Varying an antibody against a Burkholderia mallei nuclease

The target is the putative pre-16S rRNA nuclease of Burkholderia mallei. The site bound in the models covers one face of a helix, together with neighbouring strands and loops.

Target sequence: MSAALSRDATLLAFDYGEKRIGVAVGNLLTRTARALVIVRNLNREHRFKAVGELIAEWKPDALVVGLPLHPDGAPHEMTQRAMRFGNQLNGRFNLPVSWVDERYSSVEARAGLRARGDAADRVDAEAARVILQQYLDGLPDHHEFN

The binder is an antibody Fv, with these starting heavy and light variable domains: VH: QVQLQESGPGLVKPSETLSLTCTVSGFSISFYFWHWVRQAPGKGLEWLGVILIGGGTYYNTPFTSRLTISVDTSKNQFSLKLSSVTAADTAVYYCAREDAAPFDHWGQGTLVTVSS VL: EIVLTQSPDFQSVTPKEKVTITCRASQSVDDLLHWYQQKPDQSPKLLIKHATRLESGIPSRFSGSGSGTDFTLTINSLEAEDAATYYCQQTDELPFTFGQGTKLEIK

All structures and binding outcomes here come from computed models of the complex, not from measurement. Numbering runs sequentially along each chain, without an antibody scheme. Antibody residues are marked heavy or light, and all others belong to the target. Each variant is compared with the parent, meaning the best design so far.

The first variant is light D30W, in CDR-L1, where the aspartate hydrogen-bonds to Q88 and forms a salt bridge with R92. In the presence of this mutation, predicted binding appears unaffected. The tryptophan gives up both polar links and lies against R44, so new packing may offset the loss. The parent stays.

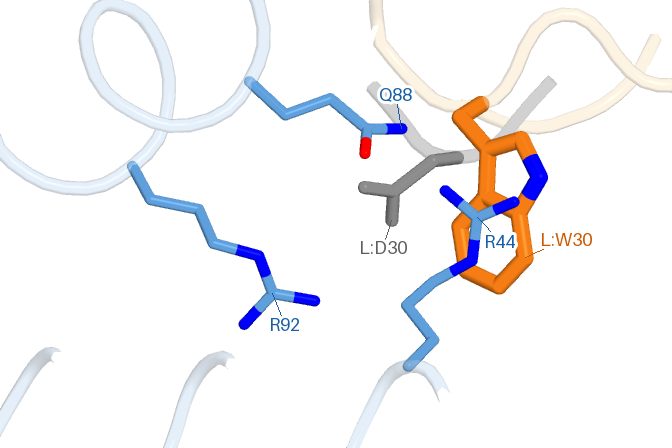
Light D30W, with the old side chain in gray, the new one in orange and target R44, Q88 and R92 in blue. The close-ups each come from a single predicted structure, whose polar contacts are dashed; the description keeps to bonds found in a majority of the models.

Heavy G56N adds a side chain to a CDR-H2 glycine that only grazes G73. If it is introduced, the predicted verdict is no real change. The asparagine meets L69 and hydrogen-bonds to R103 and the H70 backbone, but heavy L52 loses its packing with L67 and M83. These changes may cancel, and the mutation is not kept.

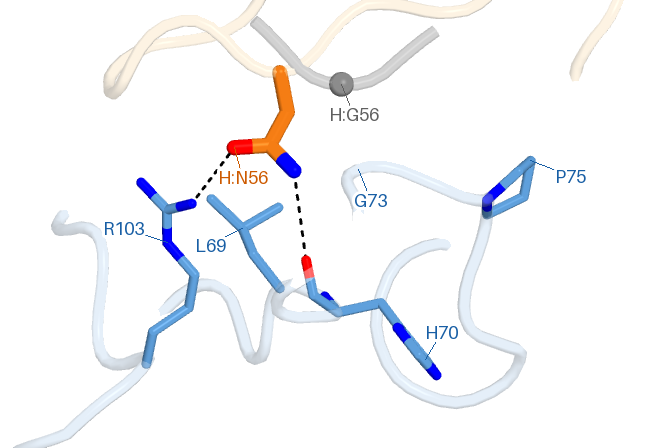
Heavy G56N beside target L69, H70, G73, P75 and R103.

Heavy D99E lengthens a CDR-H3 aspartate that makes only glancing contact with M1. Here's the takeaway: predicted binding probably deteriorates. The glutamate hydrogen-bonds to S2 and touches P96, while heavy L52 comes away from L67 and M83. The extra reach may unsettle nearby packing, and the parent is retained.

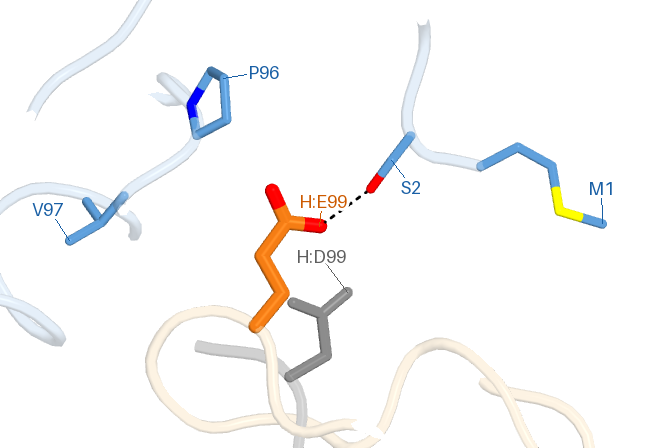
Heavy D99E with target M1, S2, P96 and V97.

Heavy G56A returns to the glycine beside G73 and gives it a methyl group. With this mutation present, modelled binding appears enhanced. The alanine rests against P75, suggesting that a small nonpolar group can reach the proline ring without disturbing the rest of CDR-H2. This variant becomes the parent.

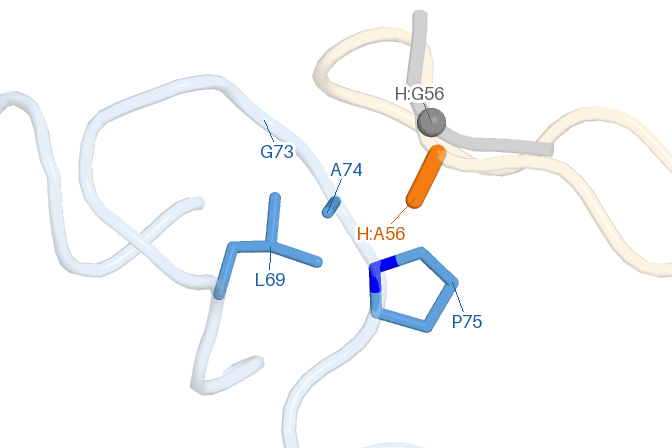
Heavy G56A near target L69, G73, A74 and P75.

Heavy F33Y adds a hydroxyl to the CDR-H1 ring that sits against L67, M83 and W99. If it is introduced, the computed verdict is severe impairment. The modelling finds no reliable placement for the antibody, so there are no new contacts to read. Plausibly, this hydrophobic patch offers a hydroxyl neither room nor a partner. The phenylalanine stays.

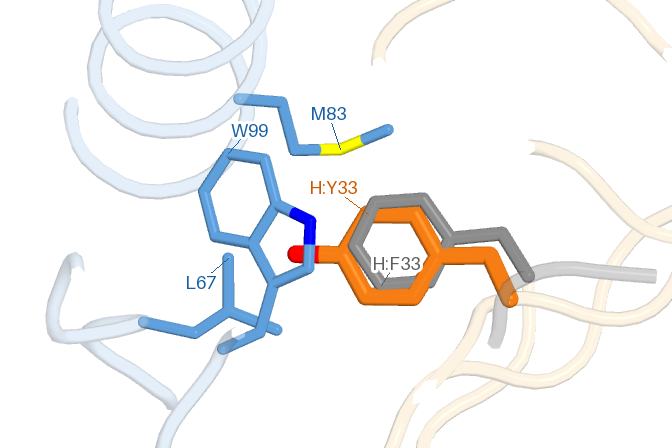
Heavy F33Y with target L67, M83 and W99.

Light R53N shortens a CDR-L2 arginine that hydrogen-bonds to N90, its backbone and N94, and also leans on N94. The takeaway is that predicted binding deteriorates sharply. The asparagine merely brushes G91 and N94. Although it can form hydrogen bonds, it seems too short to make these ones, and the arginine is kept.

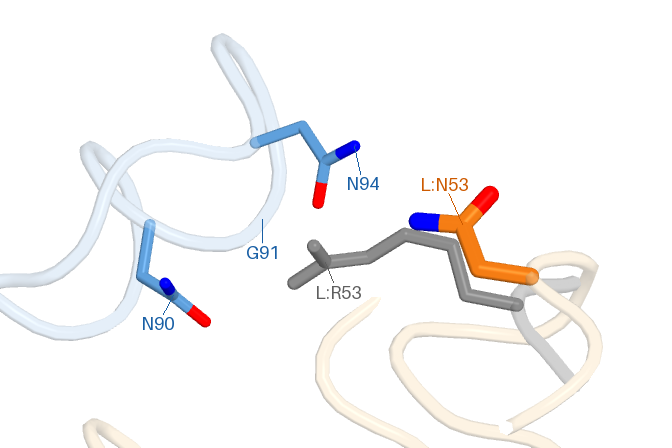
Light R53N beside target N90, G91 and N94.

Heavy F31G removes a CDR-H1 ring that touches F145, near the target's C-terminus. In its presence, predicted binding appears slightly enhanced. The glycine has only faint contact with W99, so the contacts do not explain the gain. The mutation joins heavy G56A in the parent.

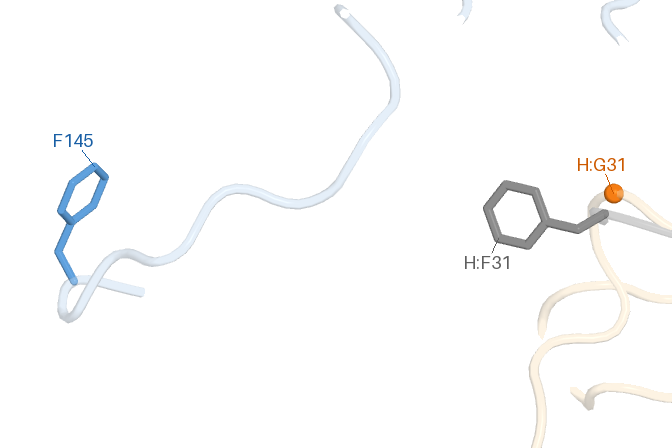
Heavy F31G with target F145.

Heavy F33D puts a carboxylate in place of the ring that contacts L67, M83 and W99. If it is introduced, the expected verdict is a large impairment, and the parent stands. As with tyrosine, no dependable bound arrangement emerges. Burying a charge among nonpolar groups is costly, and the two results suggest that this patch needs a wholly hydrophobic partner.

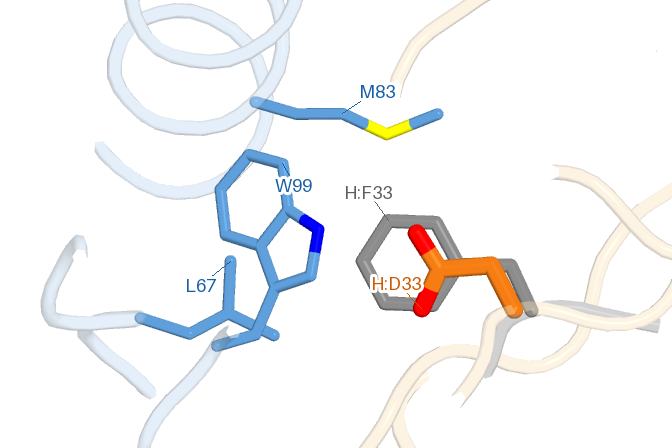
Heavy F33D with target L67, M83 and W99.

Heavy A56S adds a hydroxyl to the alanine resting on P75. Here's the takeaway: modelled binding deteriorates. The serine keeps P75 and hydrogen-bonds to the G73 backbone, but heavy A101 and light D30 lose polar contacts elsewhere. The new bond may not repay those losses and the cost of stripping water from the hydroxyl. Alanine remains.

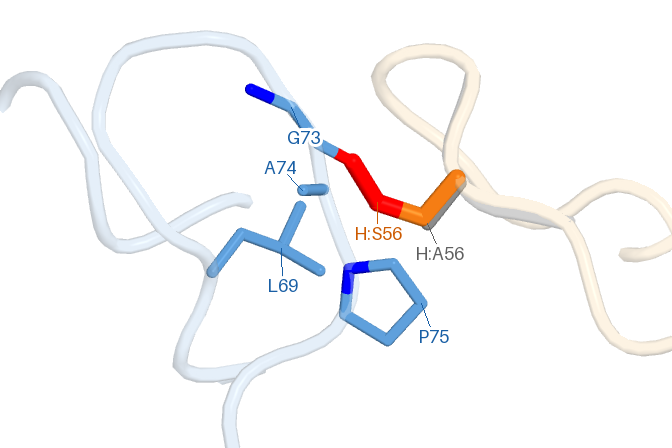
Heavy A56S near target L69, G73, A74 and P75.

Heavy A100H enlarges a CDR-H3 alanine that sits against N90. With histidine present, predicted binding appears unaffected. The ring retains N90, reaches P96 and V97, and hydrogen-bonds to the V97 backbone, while heavy A101 loses its backbone bond to N87. The trade seems about even, so the parent is unchanged.

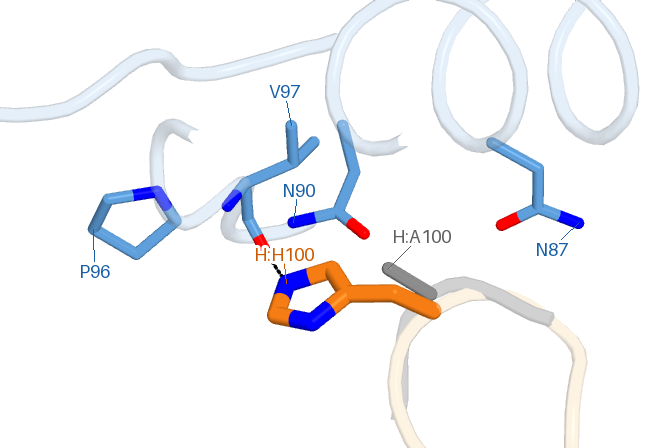
Heavy A100H among target N87, N90, P96 and V97.

Heavy Y58L replaces a CDR-H2 tyrosine that lies on P75. If leucine is introduced, the predicted verdict is impairment. It still touches P75, but two backbone hydrogen bonds disappear, from heavy G54 to R103 and from light L94 to Q80. Aromatic rings pair well with proline, and this one may help seat both chains. The tyrosine is kept.

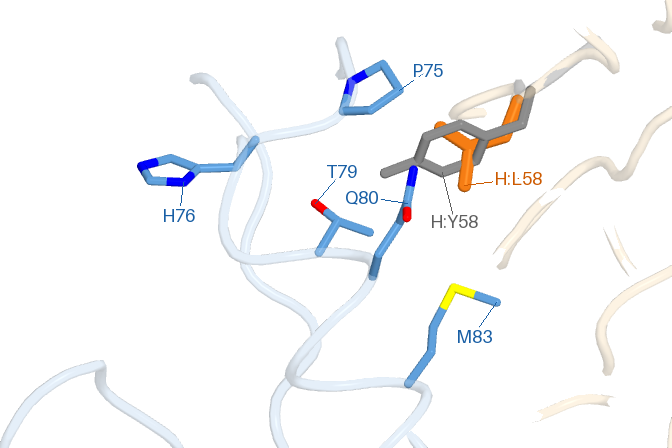
Heavy Y58L with target P75, H76, T79, Q80 and M83.

Heavy D99F places a ring where the parent's aspartate has no consistent target contact. The takeaway is that computed binding deteriorates. The phenylalanine meets the terminal N146, while light R53 loses hydrogen bonds to N90 and N94. As with glutamate, a larger residue here seems to gain peripheral contacts at the expense of more useful ones. The variant is set aside.

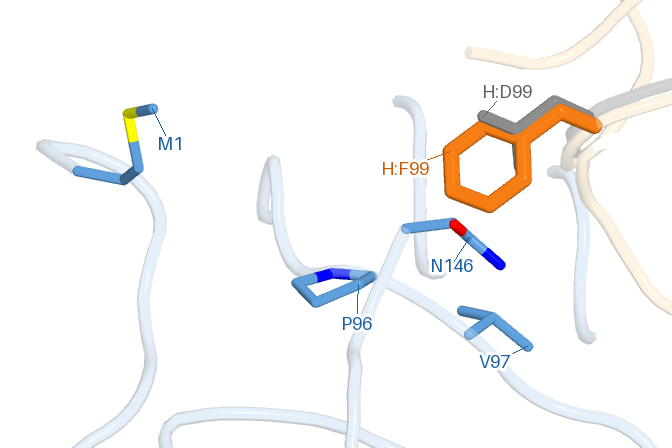
Heavy D99F with target M1, P96, V97 and N146.

Heavy Y58S exchanges the tyrosine on P75 for a small polar residue. In its presence, modelled binding appears greatly diminished. The serine loses P75 and scarcely reaches Q80, and the same two backbone bonds vanish as with leucine. Losing the proline contact as well may explain the steeper fall. The parent stays.

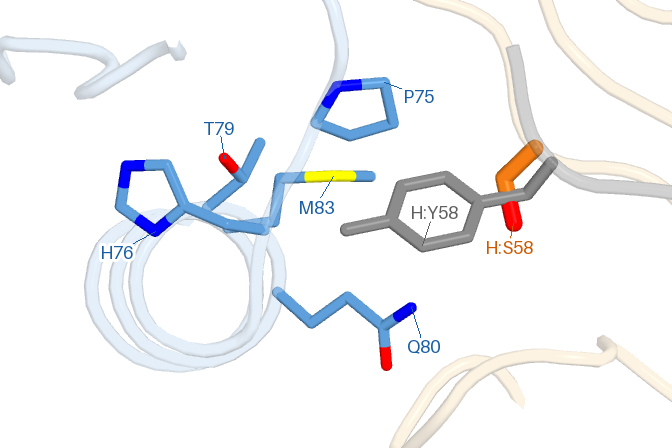
Heavy Y58S with target P75, H76, T79, Q80 and M83.

Heavy A101G trims a CDR-H3 alanine that touches N87 and hydrogen-bonds to it through the backbone. If it is introduced, the predicted verdict is a slight improvement. The glycine only skims N87, so the contacts offer no explanation, though a more flexible backbone might let the loop settle. The mutation is carried forward.

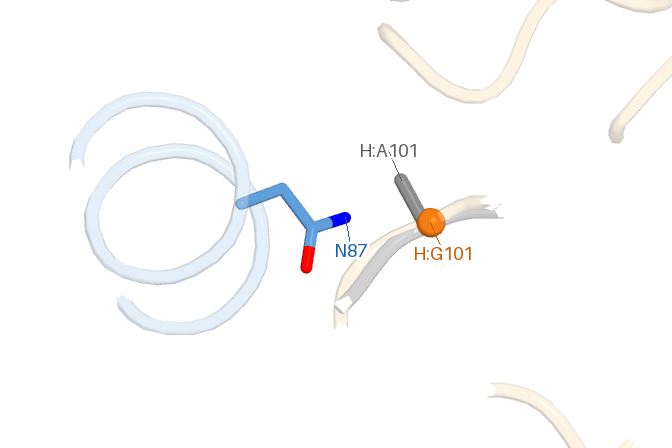
Heavy A101G beside target N87.

Light D31S removes a CDR-L1 charge at the fringe of G91 and R92. Here's the takeaway: predicted binding holds steady. The serine hardly contacts G91, light D30 loses its bond to Q88, and the heavy chain picks up contacts with M1. The charge probably contributes little, and the mutation is not adopted.

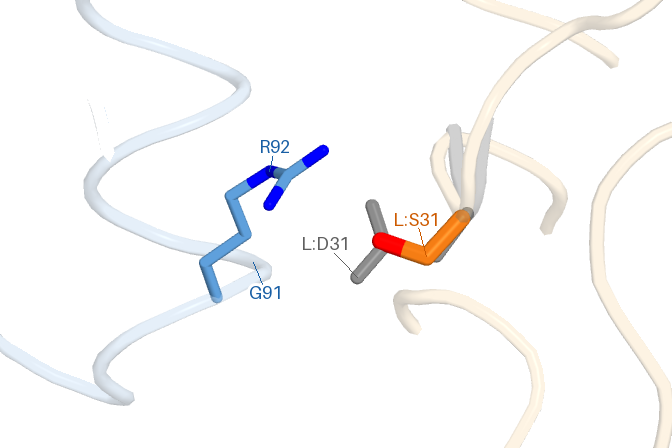
Light D31S near target G91 and R92.

Heavy A100S adds a hydroxyl to the alanine against N90. With serine present, computed binding appears unaffected. It touches N90 just as alanine does, while contacts elsewhere come and go. Taken with the histidine result, this suggests a tolerant position. The parent keeps alanine.

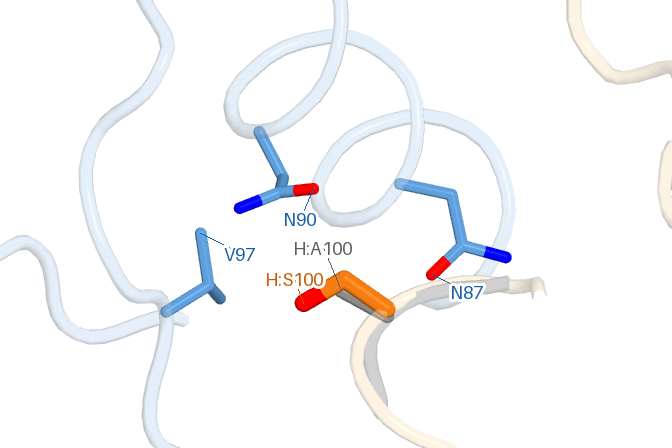
Heavy A100S with target N87, N90 and V97.

Heavy Y58E puts an acid in place of the tyrosine on P75. If it is introduced, the expected verdict is impairment, so the parent is retained. The glutamate still contacts P75, but light L94 again loses its backbone bond to Q80. Like leucine, it seems to supply only part of the packing that the ring provides.

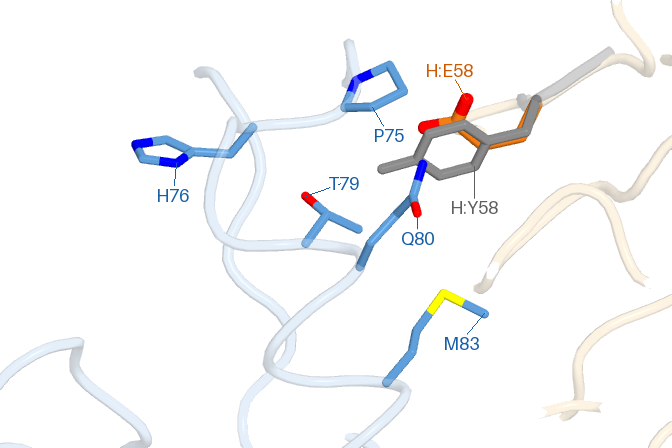
Heavy Y58E with target P75, H76, T79, Q80 and M83.

Heavy I53Y enlarges a CDR-H2 isoleucine nestled against the strand residues L67, W99, V100 and D101. The takeaway is that predicted binding deteriorates greatly. The tyrosine hydrogen-bonds to the backbone of W99, V100 and D101 but loses L67. Heavy A56 also leaves P75, and light L94 loses its bond to Q80. The bulky ring probably pushes the loop out of position, and it is not kept.

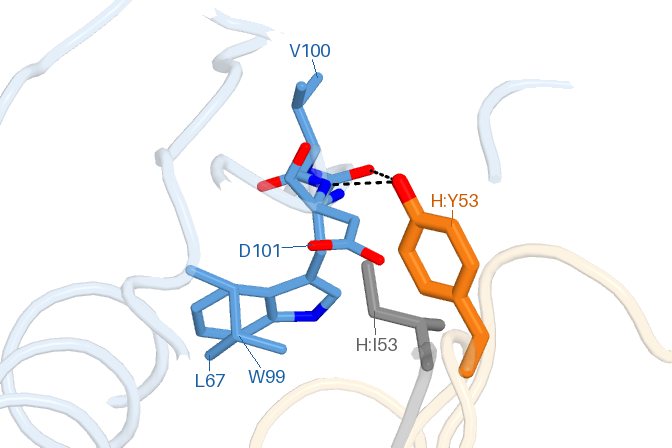
Heavy I53Y against target L67, W99, V100 and D101.

Heavy I53V shortens that same strand-facing isoleucine by one carbon. In its presence, modelled binding appears unaffected. Of the original partners, valine keeps only W99, which suggests that a compact branched residue is enough here. The parent stays.

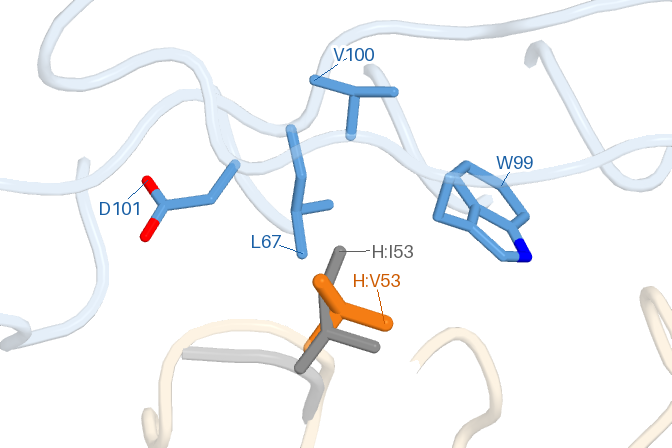
Heavy I53V against target L67, W99, V100 and D101.

The best design of the series carries heavy F31G+G56A+A101G and is predicted to bind far better than the start, with a confidently modelled interface.

Final sequences: VH: QVQLQESGPGLVKPSETLSLTCTVSGFSISGYFWHWVRQAPGKGLEWLGVILIGGATYYNTPFTSRLTISVDTSKNQFSLKLSSVTAADTAVYYCAREDAGPFDHWGQGTLVTVSS VL: EIVLTQSPDFQSVTPKEKVTITCRASQSVDDLLHWYQQKPDQSPKLLIKHATRLESGIPSRFSGSGSGTDFTLTINSLEAEDAATYYCQQTDELPFTFGQGTKLEIK

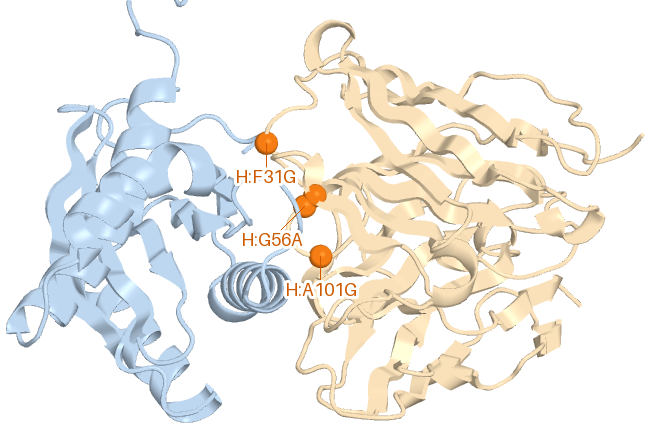
The whole final complex, with the target in pale blue, the antibody in pale orange and the side chains that differ from the start as orange spheres.

The predictions favor a closely fitted hydrophobic core supplied by the heavy chain. Heavy F33 covers L67, M83 and W99, with heavy L52 alongside and a compact branched residue, isoleucine or valine, at heavy 53. Against P75, the preferred pair is tyrosine at heavy 58 and a small nonpolar alanine at heavy 56. Glycine has a slight edge at heavy 31 and heavy 101.

From the light chain, the models favor a long hydrogen-bond donor, light R53, reaching N90 and N94. Light D92 and light E93 pair with R84, and light L94 holds Q80 and M83, although no variant tests these three directly. Light 30, light 31 and heavy 100 tolerate the substitutions tried.

The changes to avoid are a hydroxyl or charge at heavy 33, a bulky ring at heavy 53, loss of the ring at heavy 58, a shorter side chain at light 53 and, probably, any enlargement at heavy 99. On this surface, added hydrogen bonds bring no predicted gain when they come at the cost of the packing and polar links already in place.